Reworking a nanobody loop on signal peptidase I

Target, signal peptidase I from Acidobacteriota (possibly a single domain of it): MAKAIKKAGWLETVFLLAGYLERYQIEGDSMTPTLQPGDEVVIDPRGMLNSGDIVVIRHPFKSDVVMVKRIEEIEEDGSLYLLSDNPEGSQDSRTFGAVPIKYLKGKVVAVI
Starting binder, a nanobody: EVQLVESGGGLVQPGGSLRLSCAASGFTKRPYIIAWFRQAPGKEREGVSGIRSDGSYTYYADSVKGRFTISSDNAKNTVYLQMNSLRPEDTAVYYCARTGLLLGPWGDPDLYSYWGKGTLVTVSS

The predicted pose of the binder on its target:
Amino acid sequence: MAKAIKKAGWLETVFLLAGYLERYQIEGDSMTPTLQPGDEVVIDPRGMLNSGDIVVIRHPFKSDVVMVKRIEEIEEDGSLYLLSDNPEGSQDSRTFGAVPIKYLKGKVVAVI
Amino acid sequence: EVQLVESGGGLVQPGGSLRLSCAASGFTKRPYIIAWFRQAPGKEREGVSGIRSDGSYTYYADSVKGRFTISSDNAKNTVYLQMNSLRPEDTAVYYCARTGLLLGPWGDPDLYSYWGKGTLVTVSS
Repeated sequence: MAKAIKKAGWLETVFLLAGYLERYQIEGDSMTPTLQPGDEVVIDPRGMLNSGDIVVIRHPFKSDVVMVKRIEEIEEDGSLYLLSDNPEGSQDSRTFGAVPIKYLKGKVVAVI
Repeated sequence: EVQLVESGGGLVQPGGSLRLSCAASGFTKRPYIIAWFRQAPGKEREGVSGIRSDGSYTYYADSVKGRFTISSDNAKNTVYLQMNSLRPEDTAVYYCARTGLLLGPWGDPDLYSYWGKGTLVTVSS
């Protein structure tokens, strides 16, 4: 289920400079081994979401906490059922349930 | 598509009782919370009572504990709010809402994805 993430190319660089994509530095270990703390990724705040995508998403009830998780399933209302790739990682939807889409910051589209 | 339809609102005298119903439709395999919220004129929407779909938890605002009882009939996919000893300050539009979030402050409306249209409760002589 873990997909390899493509390396950022010239298109991502252009879109970053134009403000259509954003940089994000991974801070936790919830997505190991797929993403390591300190990895820098490119996120698309408006990208179409699919199961298997990795997203950067605000924690719904811990202020200023941002999570990185994998979409296991998109619920009928657009809420995201999120899992950590790291089996020893932080809590995910198995504990806190599906997260409303309004907390989404964007989907990971590339690694720098 | 998940839909929530409230019913049971109306006019009642202080000290009276009403039972609100929230009929839910739409399939889900996962646990969820159904909660009642209310909004009085000029006030913020506030959580009243909630129930987890697997029956494991019920929640009440302090202002309604001992007067209101939440329950569910899973065969009918319906949640009930029994409101006893009603007071004029209970006057509000009551909304049913649903969330897939299972932790956090159950009474925070920002955590809820589906909302009914509301049913008016008026407590007045």

Signal peptidases cut the signal peptides from exported proteins. Residues are numbered sequentially along each chain as shown, so the nanobody numbers do not follow an antibody scheme. Every structure and every outcome below is a computational prediction; nothing here was measured in an assay.

The site on the target has two characters. One part is apolar and made largely of loops: P60 and F61, then F96, G97, A98, V99 and P100, with T95 beside them. The other is charged: E73, E75, E76 and D77 carry negative charge, with Y81 close by, while K102 offers a positive charge next to Y103.

The starting binder covers most of this with its third loop, CDR3. Binder L101 lies against target P60, A98, V99 and P100, and binder L103 against F61, T95 and F96. The backbones of binder G100 and L102 hydrogen-bond with those of target A98 and F96. Binder D110 pairs with K102, and binder S113 and Y114 reach D77. From CDR1, binder R30 forms salt bridges with E73 and E75. Each step below is compared with the working design, which changes only when a swap improves on it.

The first step is G100→S, in CDR3. The predicted interaction between the target and the G100→S variant is unaffected, so the working design stays as it is. The backbone hydrogen bond with target A98 survives, and the serine side chain now touches A98 as well. Binder L111 loses its contact with P60, which may offset that small addition.

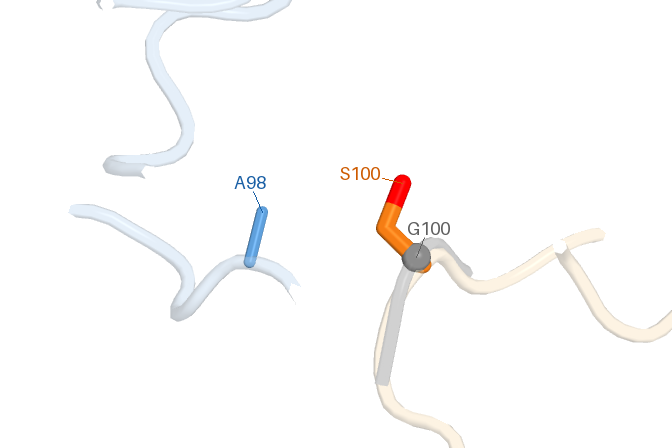
G100→S beside target A98, with the old side chain in gray, the new one in orange and the target's residues in blue. In every panel, a dashed line is a polar contact in that particular model; some don't hold up in repeat predictions, and the text doesn't count them.

The next swap is L101→I, one position along. With it, the binder is predicted to hold the target less firmly, and L101 is kept. Leucine sits among P60, A98, V99 and P100, an apolar group that suits an apolar side chain. Isoleucine is just as apolar, but the model does not place it with confidence. Its different shape, branched closer to the backbone, is a plausible reason.

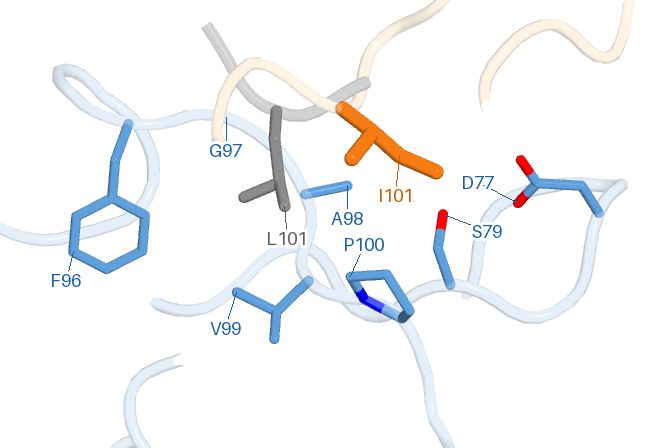
L101→I, with target D77, S79, F96, G97, A98, V99 and P100.

Step three moves to CDR1 with R30→Y. The modeled complex suggests that R30→Y, versus the working design, does not change binding to the target, so arginine remains. Arginine's salt bridges with E73 and E75 disappear, but tyrosine hydrogen-bonds to E73 and rests against E73, E75 and Y81. Binder T28 also gains a hydrogen bond to E75. These new contacts probably make up for the lost charge pairing.

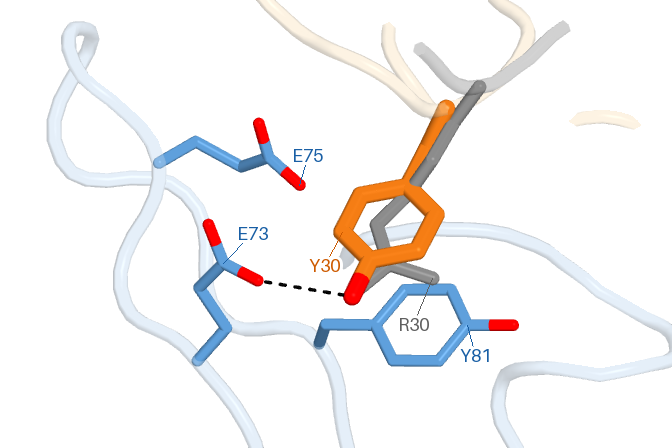
R30→Y, with target E73, E75 and Y81.

Step four is L103→E, in the middle of CDR3. The complex between the target and the L103→E variant is predicted to bind more tightly than the working design, and E103 is carried forward. The result is not obvious from chemistry, since an apolar side chain facing F61, T95 and F96 gives way to a charged one. Glutamate touches the same three residues, so the listed contacts do not explain the gain.

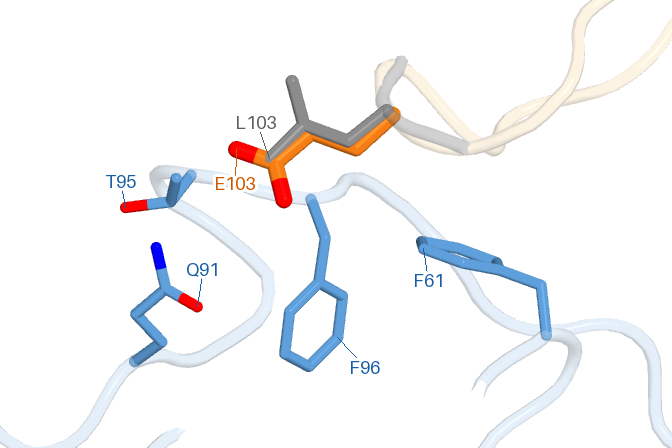
L103→E, with target F61, Q91, T95 and F96.

With E103 in place, position 101 is tried again, as L101→W. This swap, applied to the binder, yields a looser predicted binder of the target, and leucine stays. Tryptophan does find apolar surface, touching H59, P60, F61, F96 and V99, but it gives up A98 and P100. Binder E103 also loses F61, and L111 loses P60. The larger side chain probably displaces its neighbors.

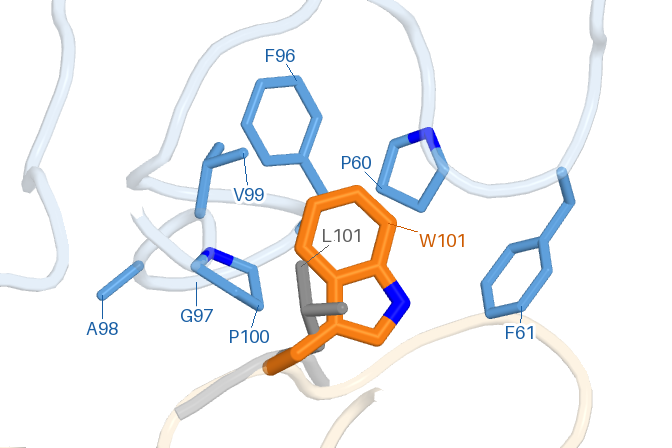
L101→W, with target P60, F61, F96, G97, A98, V99 and P100.

Now consider L102→G. Predicted affinity for the L102→G variant goes down, and L102 is kept. In the working design this leucine lies against F96 and G97 while its backbone hydrogen-bonds with that of F96. Glycine has no side chain to make the apolar contact, and the model is unsure where the residue sits.

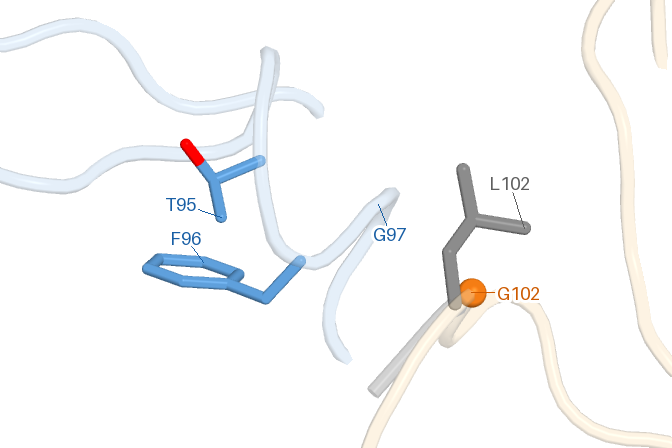
L102→G, with target T95, F96 and G97.

The seventh step is L101→N. The predicted interaction between the target and the L101→N variant suffers badly, so L101 remains. Asparagine is close to leucine in size but polar, and the model finds no dependable position for it. A polar group facing P60, A98, V99 and P100 would likely lose water without gaining a partner.

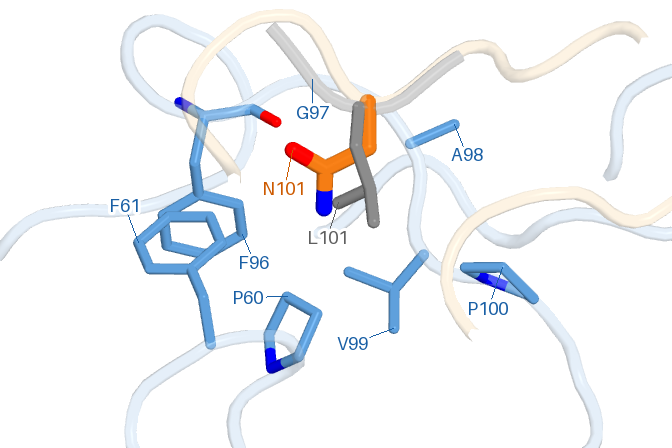
L101→N, with target P60, F61, F96, G97, A98, V99 and P100.

Step eight, L102→F, puts a larger apolar side chain where glycine failed. With L102→F, the binder is expected to hold the target less firmly, and leucine is retained. The backbone hydrogen bond with F96 persists, but the side chain's contacts with F96 and G97 are gone. Binder L101 picks up a contact with F96, evidently not enough to compensate. The ring is probably too bulky to settle where leucine did.

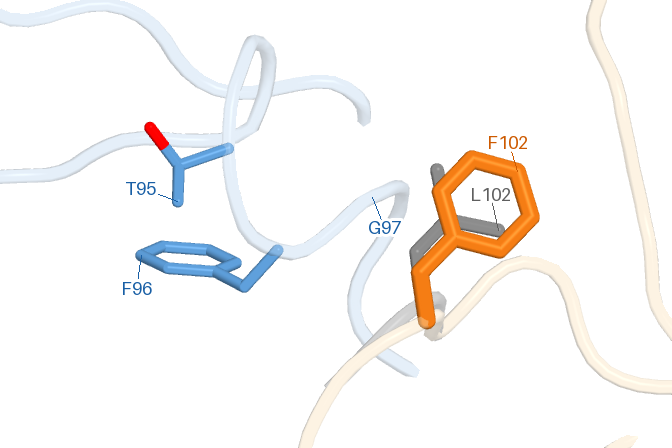
L102→F, with target T95, F96 and G97.

Position 101 returns with L101→S. The modeled complex suggests that L101→S, versus the working design, greatly loosens binding to the target, and the swap is dropped. Serine is both small and polar, so it can neither fill leucine's place nor offer the same apolar surface. The model gives it no reliable placement against the target.

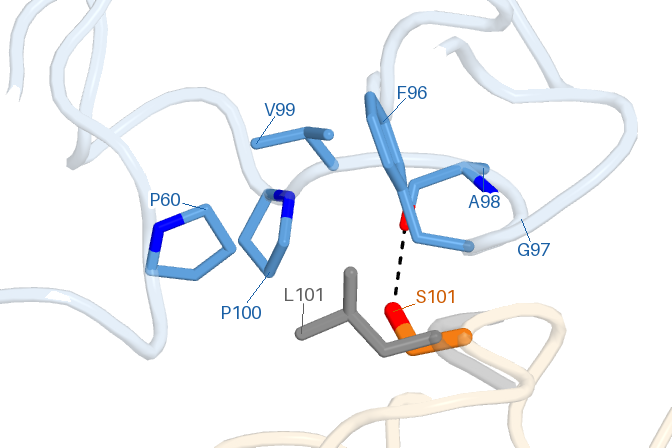
L101→S, with target P60, F96, G97, A98, V99 and P100.

Step ten is G104→A, beside E103. The complex between the target and the G104→A variant is predicted to bind less tightly than the working design, so glycine stays. G104 makes only marginal contact with target F61, and the alanine is not placed with confidence. Adding even one methyl group may disturb the loop here, since glycine allows backbone shapes that alanine resists.

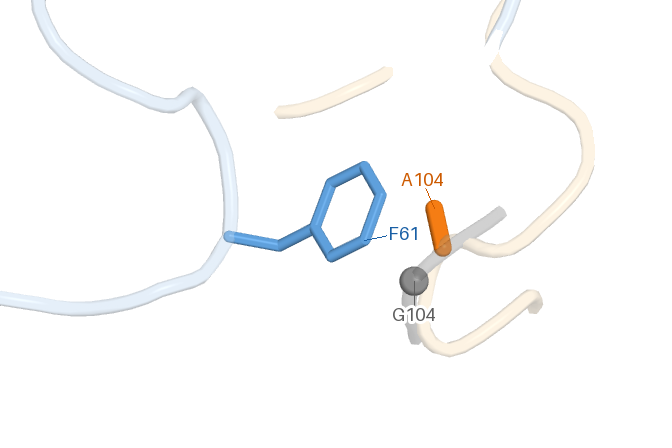
G104→A, with target F61.

Next comes F27→L, in CDR1. Applied to this binder, it yields a predicted binder of the target equivalent to the working design, which is left unchanged. Phenylalanine only grazes E76, and leucine makes no lasting contact with the target at all. With so little contact at stake, a neutral result is unsurprising.

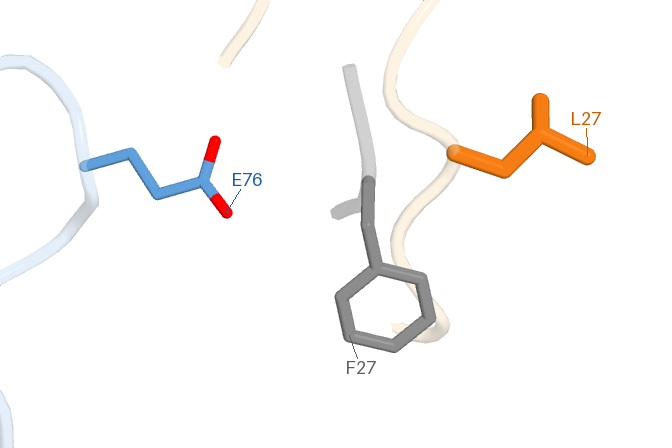
F27→L, with target E76.

G100→S is now repeated, this time with E103 present. Predicted affinity for the variant stays the same, and glycine is kept again. Here the serine side chain hydrogen-bonds to the backbone of A98 and also touches that residue, in place of the bond between the two backbones. Binder S113 loses its hydrogen bond to D77. One polar contact is gained as another goes, which fits the even result.

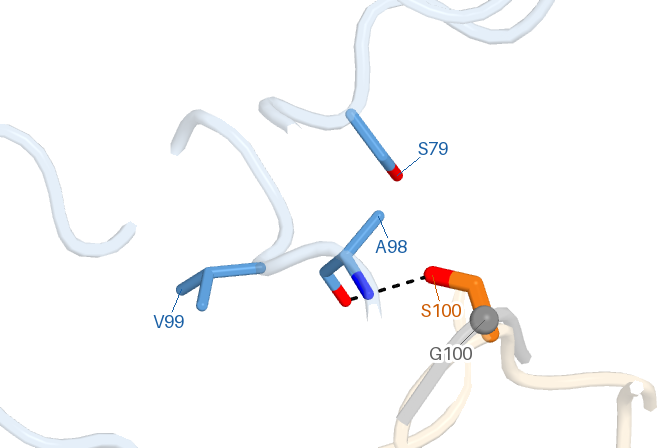
G100→S in the E103 background, with target S79, A98 and V99.

L101→I is also repeated beside E103. The predicted interaction between the target and the L101→I variant suffers, as it did before, and leucine stays. Once more the isoleucine has no well-defined position. Since it matches leucine in polarity and nearly in size, side-chain shape remains the likeliest explanation.

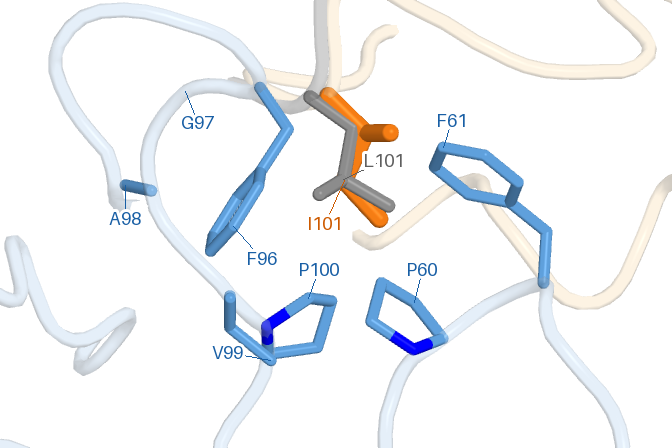
L101→I in the E103 background, with target P60, F61, F96, G97, A98, V99 and P100.

Step fourteen tests E103→Y. With it, the binder is predicted to hold the target far less firmly, and E103 is kept. An aromatic side chain might seem suited to F61 and F96, yet the model cannot place the tyrosine with confidence. Glutamate's contacts with F61, T95 and F96 are no longer dependable, perhaps because the ring is too large for the space.

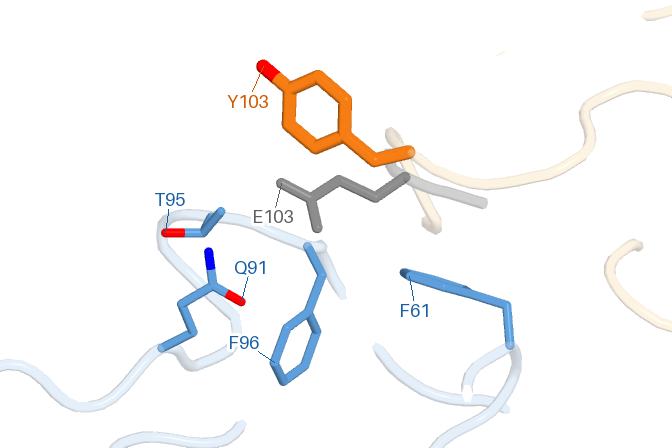
E103→Y, with target F61, Q91, T95 and F96.

R30→H goes back to CDR1. The modeled complex suggests that R30→H, versus the working design, does not change binding to the target, so R30 stays. Histidine replaces the salt bridges with hydrogen bonds to E73 and E75, and it still touches E75 and Y81. As with tyrosine, polar contact with the glutamates seems to be an adequate substitute.

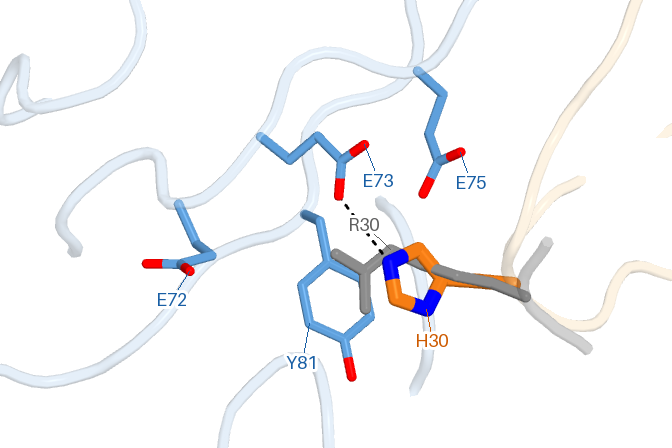
R30→H, with target E72, E73, E75 and Y81.

At the far end of CDR3, the swap is D110→E. The complex between the target and the D110→E variant is predicted to bind as tightly as the working design, and aspartate is retained. In both, the backbone of residue 110 hydrogen-bonds to K102 and Y103. Glutamate adds a salt bridge with K102 that the working design's model lacks, though the starting binder's aspartate made one too. The two acids probably do much the same job.

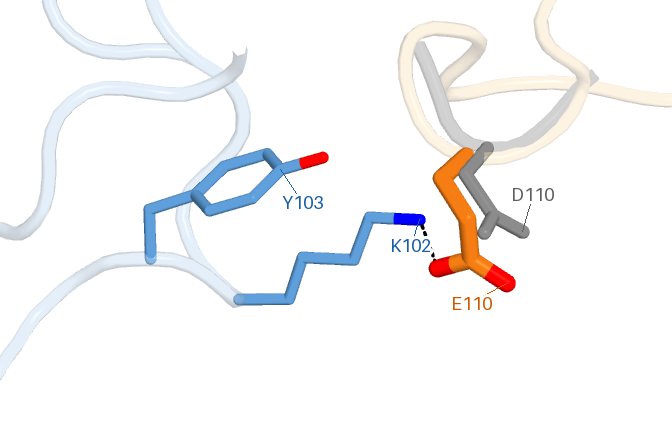
D110→E, with target K102 and Y103.

The next swap is E103→H. Applied to this binder, it yields a looser predicted binder of the target, and glutamate keeps its place. Histidine retains T95 but loses F61 and F96. Binder L101 gains F61, while L111 loses P60. The loss of contact around position 103 is the simplest explanation.

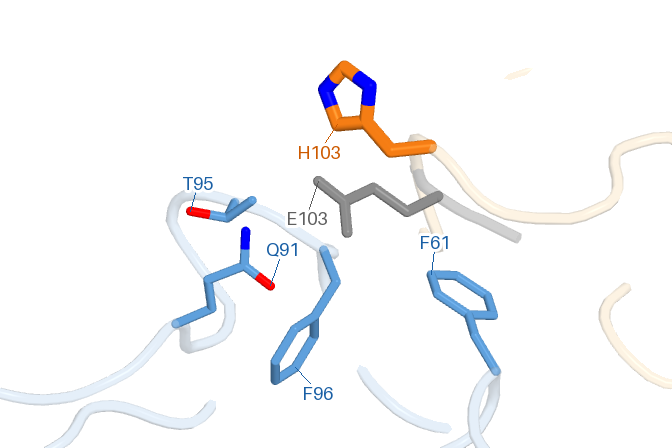
E103→H, with target F61, Q91, T95 and F96.

Then comes W106→F, also in CDR3. Predicted affinity for the W106→F variant goes up, and F106 joins E103 in the working design. Neither tryptophan nor phenylalanine makes lasting contact with the target, so the contacts do not explain the gain. An indirect effect, through the loop's own packing, is possible but not shown.

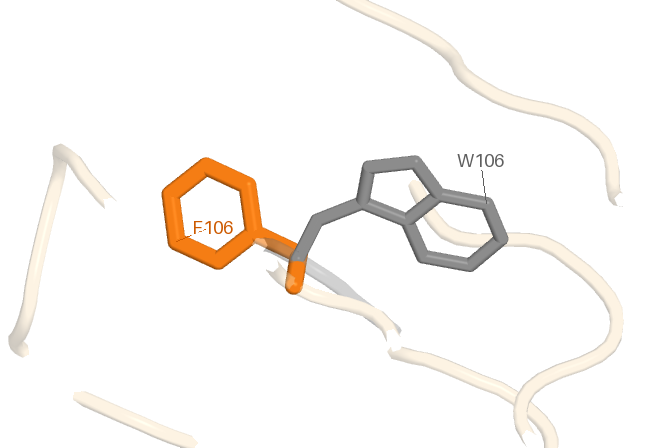
W106→F, with no target residue close enough to be drawn.

The step after that is Y114→V, near the end of CDR3. The predicted interaction between the target and the Y114→V variant benefits greatly, and V114 is carried forward. Tyrosine's side chain hydrogen-bonds to the backbone of D77 and rests on that residue; valine keeps only the second contact. Binder V2 gains E76, while L102 loses F96. The smaller side chain may let the binder's edge settle closer, but this tally hardly accounts for so large a gain.

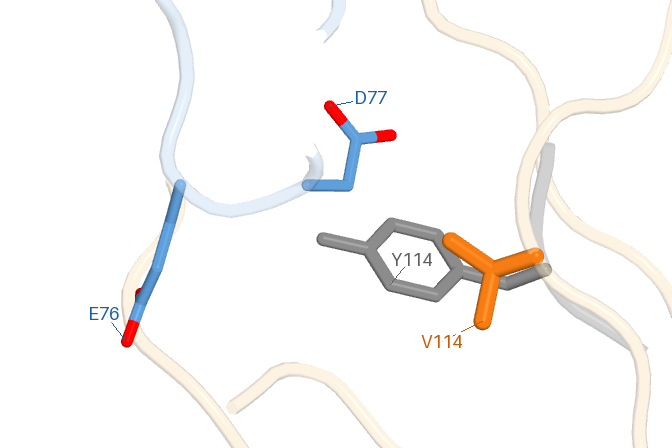
Y114→V, with target E76 and D77.

That was the last step, and the working design it leaves is the best overall. It carries L103→E, W106→F and Y114→V, and is predicted to bind far better than the starting binder.

Final binder: EVQLVESGGGLVQPGGSLRLSCAASGFTKRPYIIAWFRQAPGKEREGVSGIRSDGSYTYYADSVKGRFTISSDNAKNTVYLQMNSLRPEDTAVYYCARTGLLEGPFGDPDLYSVWGKGTLVTVSS

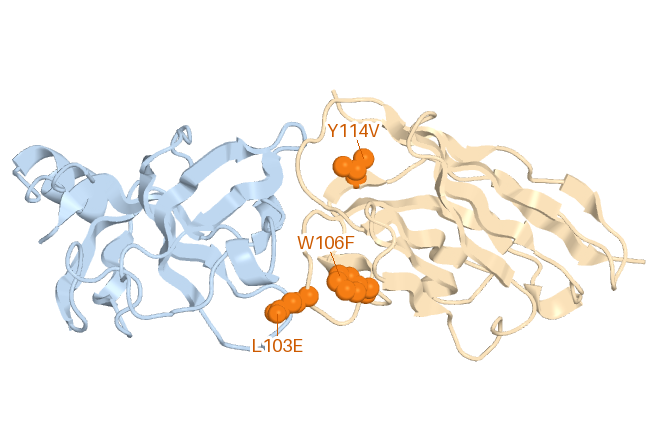
The whole final complex, with the target in pale blue, the binder in pale orange, and the side chains of E103, F106 and V114 as orange spheres.

What does this target want from a binder? The predictions favor a CDR3 that presents leucine at 101 to P60, A98, V99 and P100. Isoleucine, tryptophan, asparagine and serine all do worse there, the two polar ones by the widest margin. Leucine is also favored at 102, against G97 and with its backbone bonded to F96; neither removing the side chain nor enlarging it to phenylalanine helps. Glutamate is the best choice tried at 103, near F61, T95 and F96, and histidine and especially tyrosine are best avoided, although the reason for glutamate's advantage is unclear. Glycine is preferred over alanine at 104.

Other positions are more forgiving. Facing E73 and E75, residue 30 can be arginine, tyrosine or histidine, all able to make polar contact with the glutamates. An acid suits position 110, near K102, and either aspartate or glutamate will do. Glycine and serine are equivalent at 100, as are phenylalanine and leucine at 27. Finally, the predictions favor phenylalanine over tryptophan at 106 and, most strongly, valine over tyrosine at 114, beside D77. Those last two gains are a reminder that a count of contacts can miss what a prediction rewards: one residue never touches the target, and the other improves the design while giving up a hydrogen bond.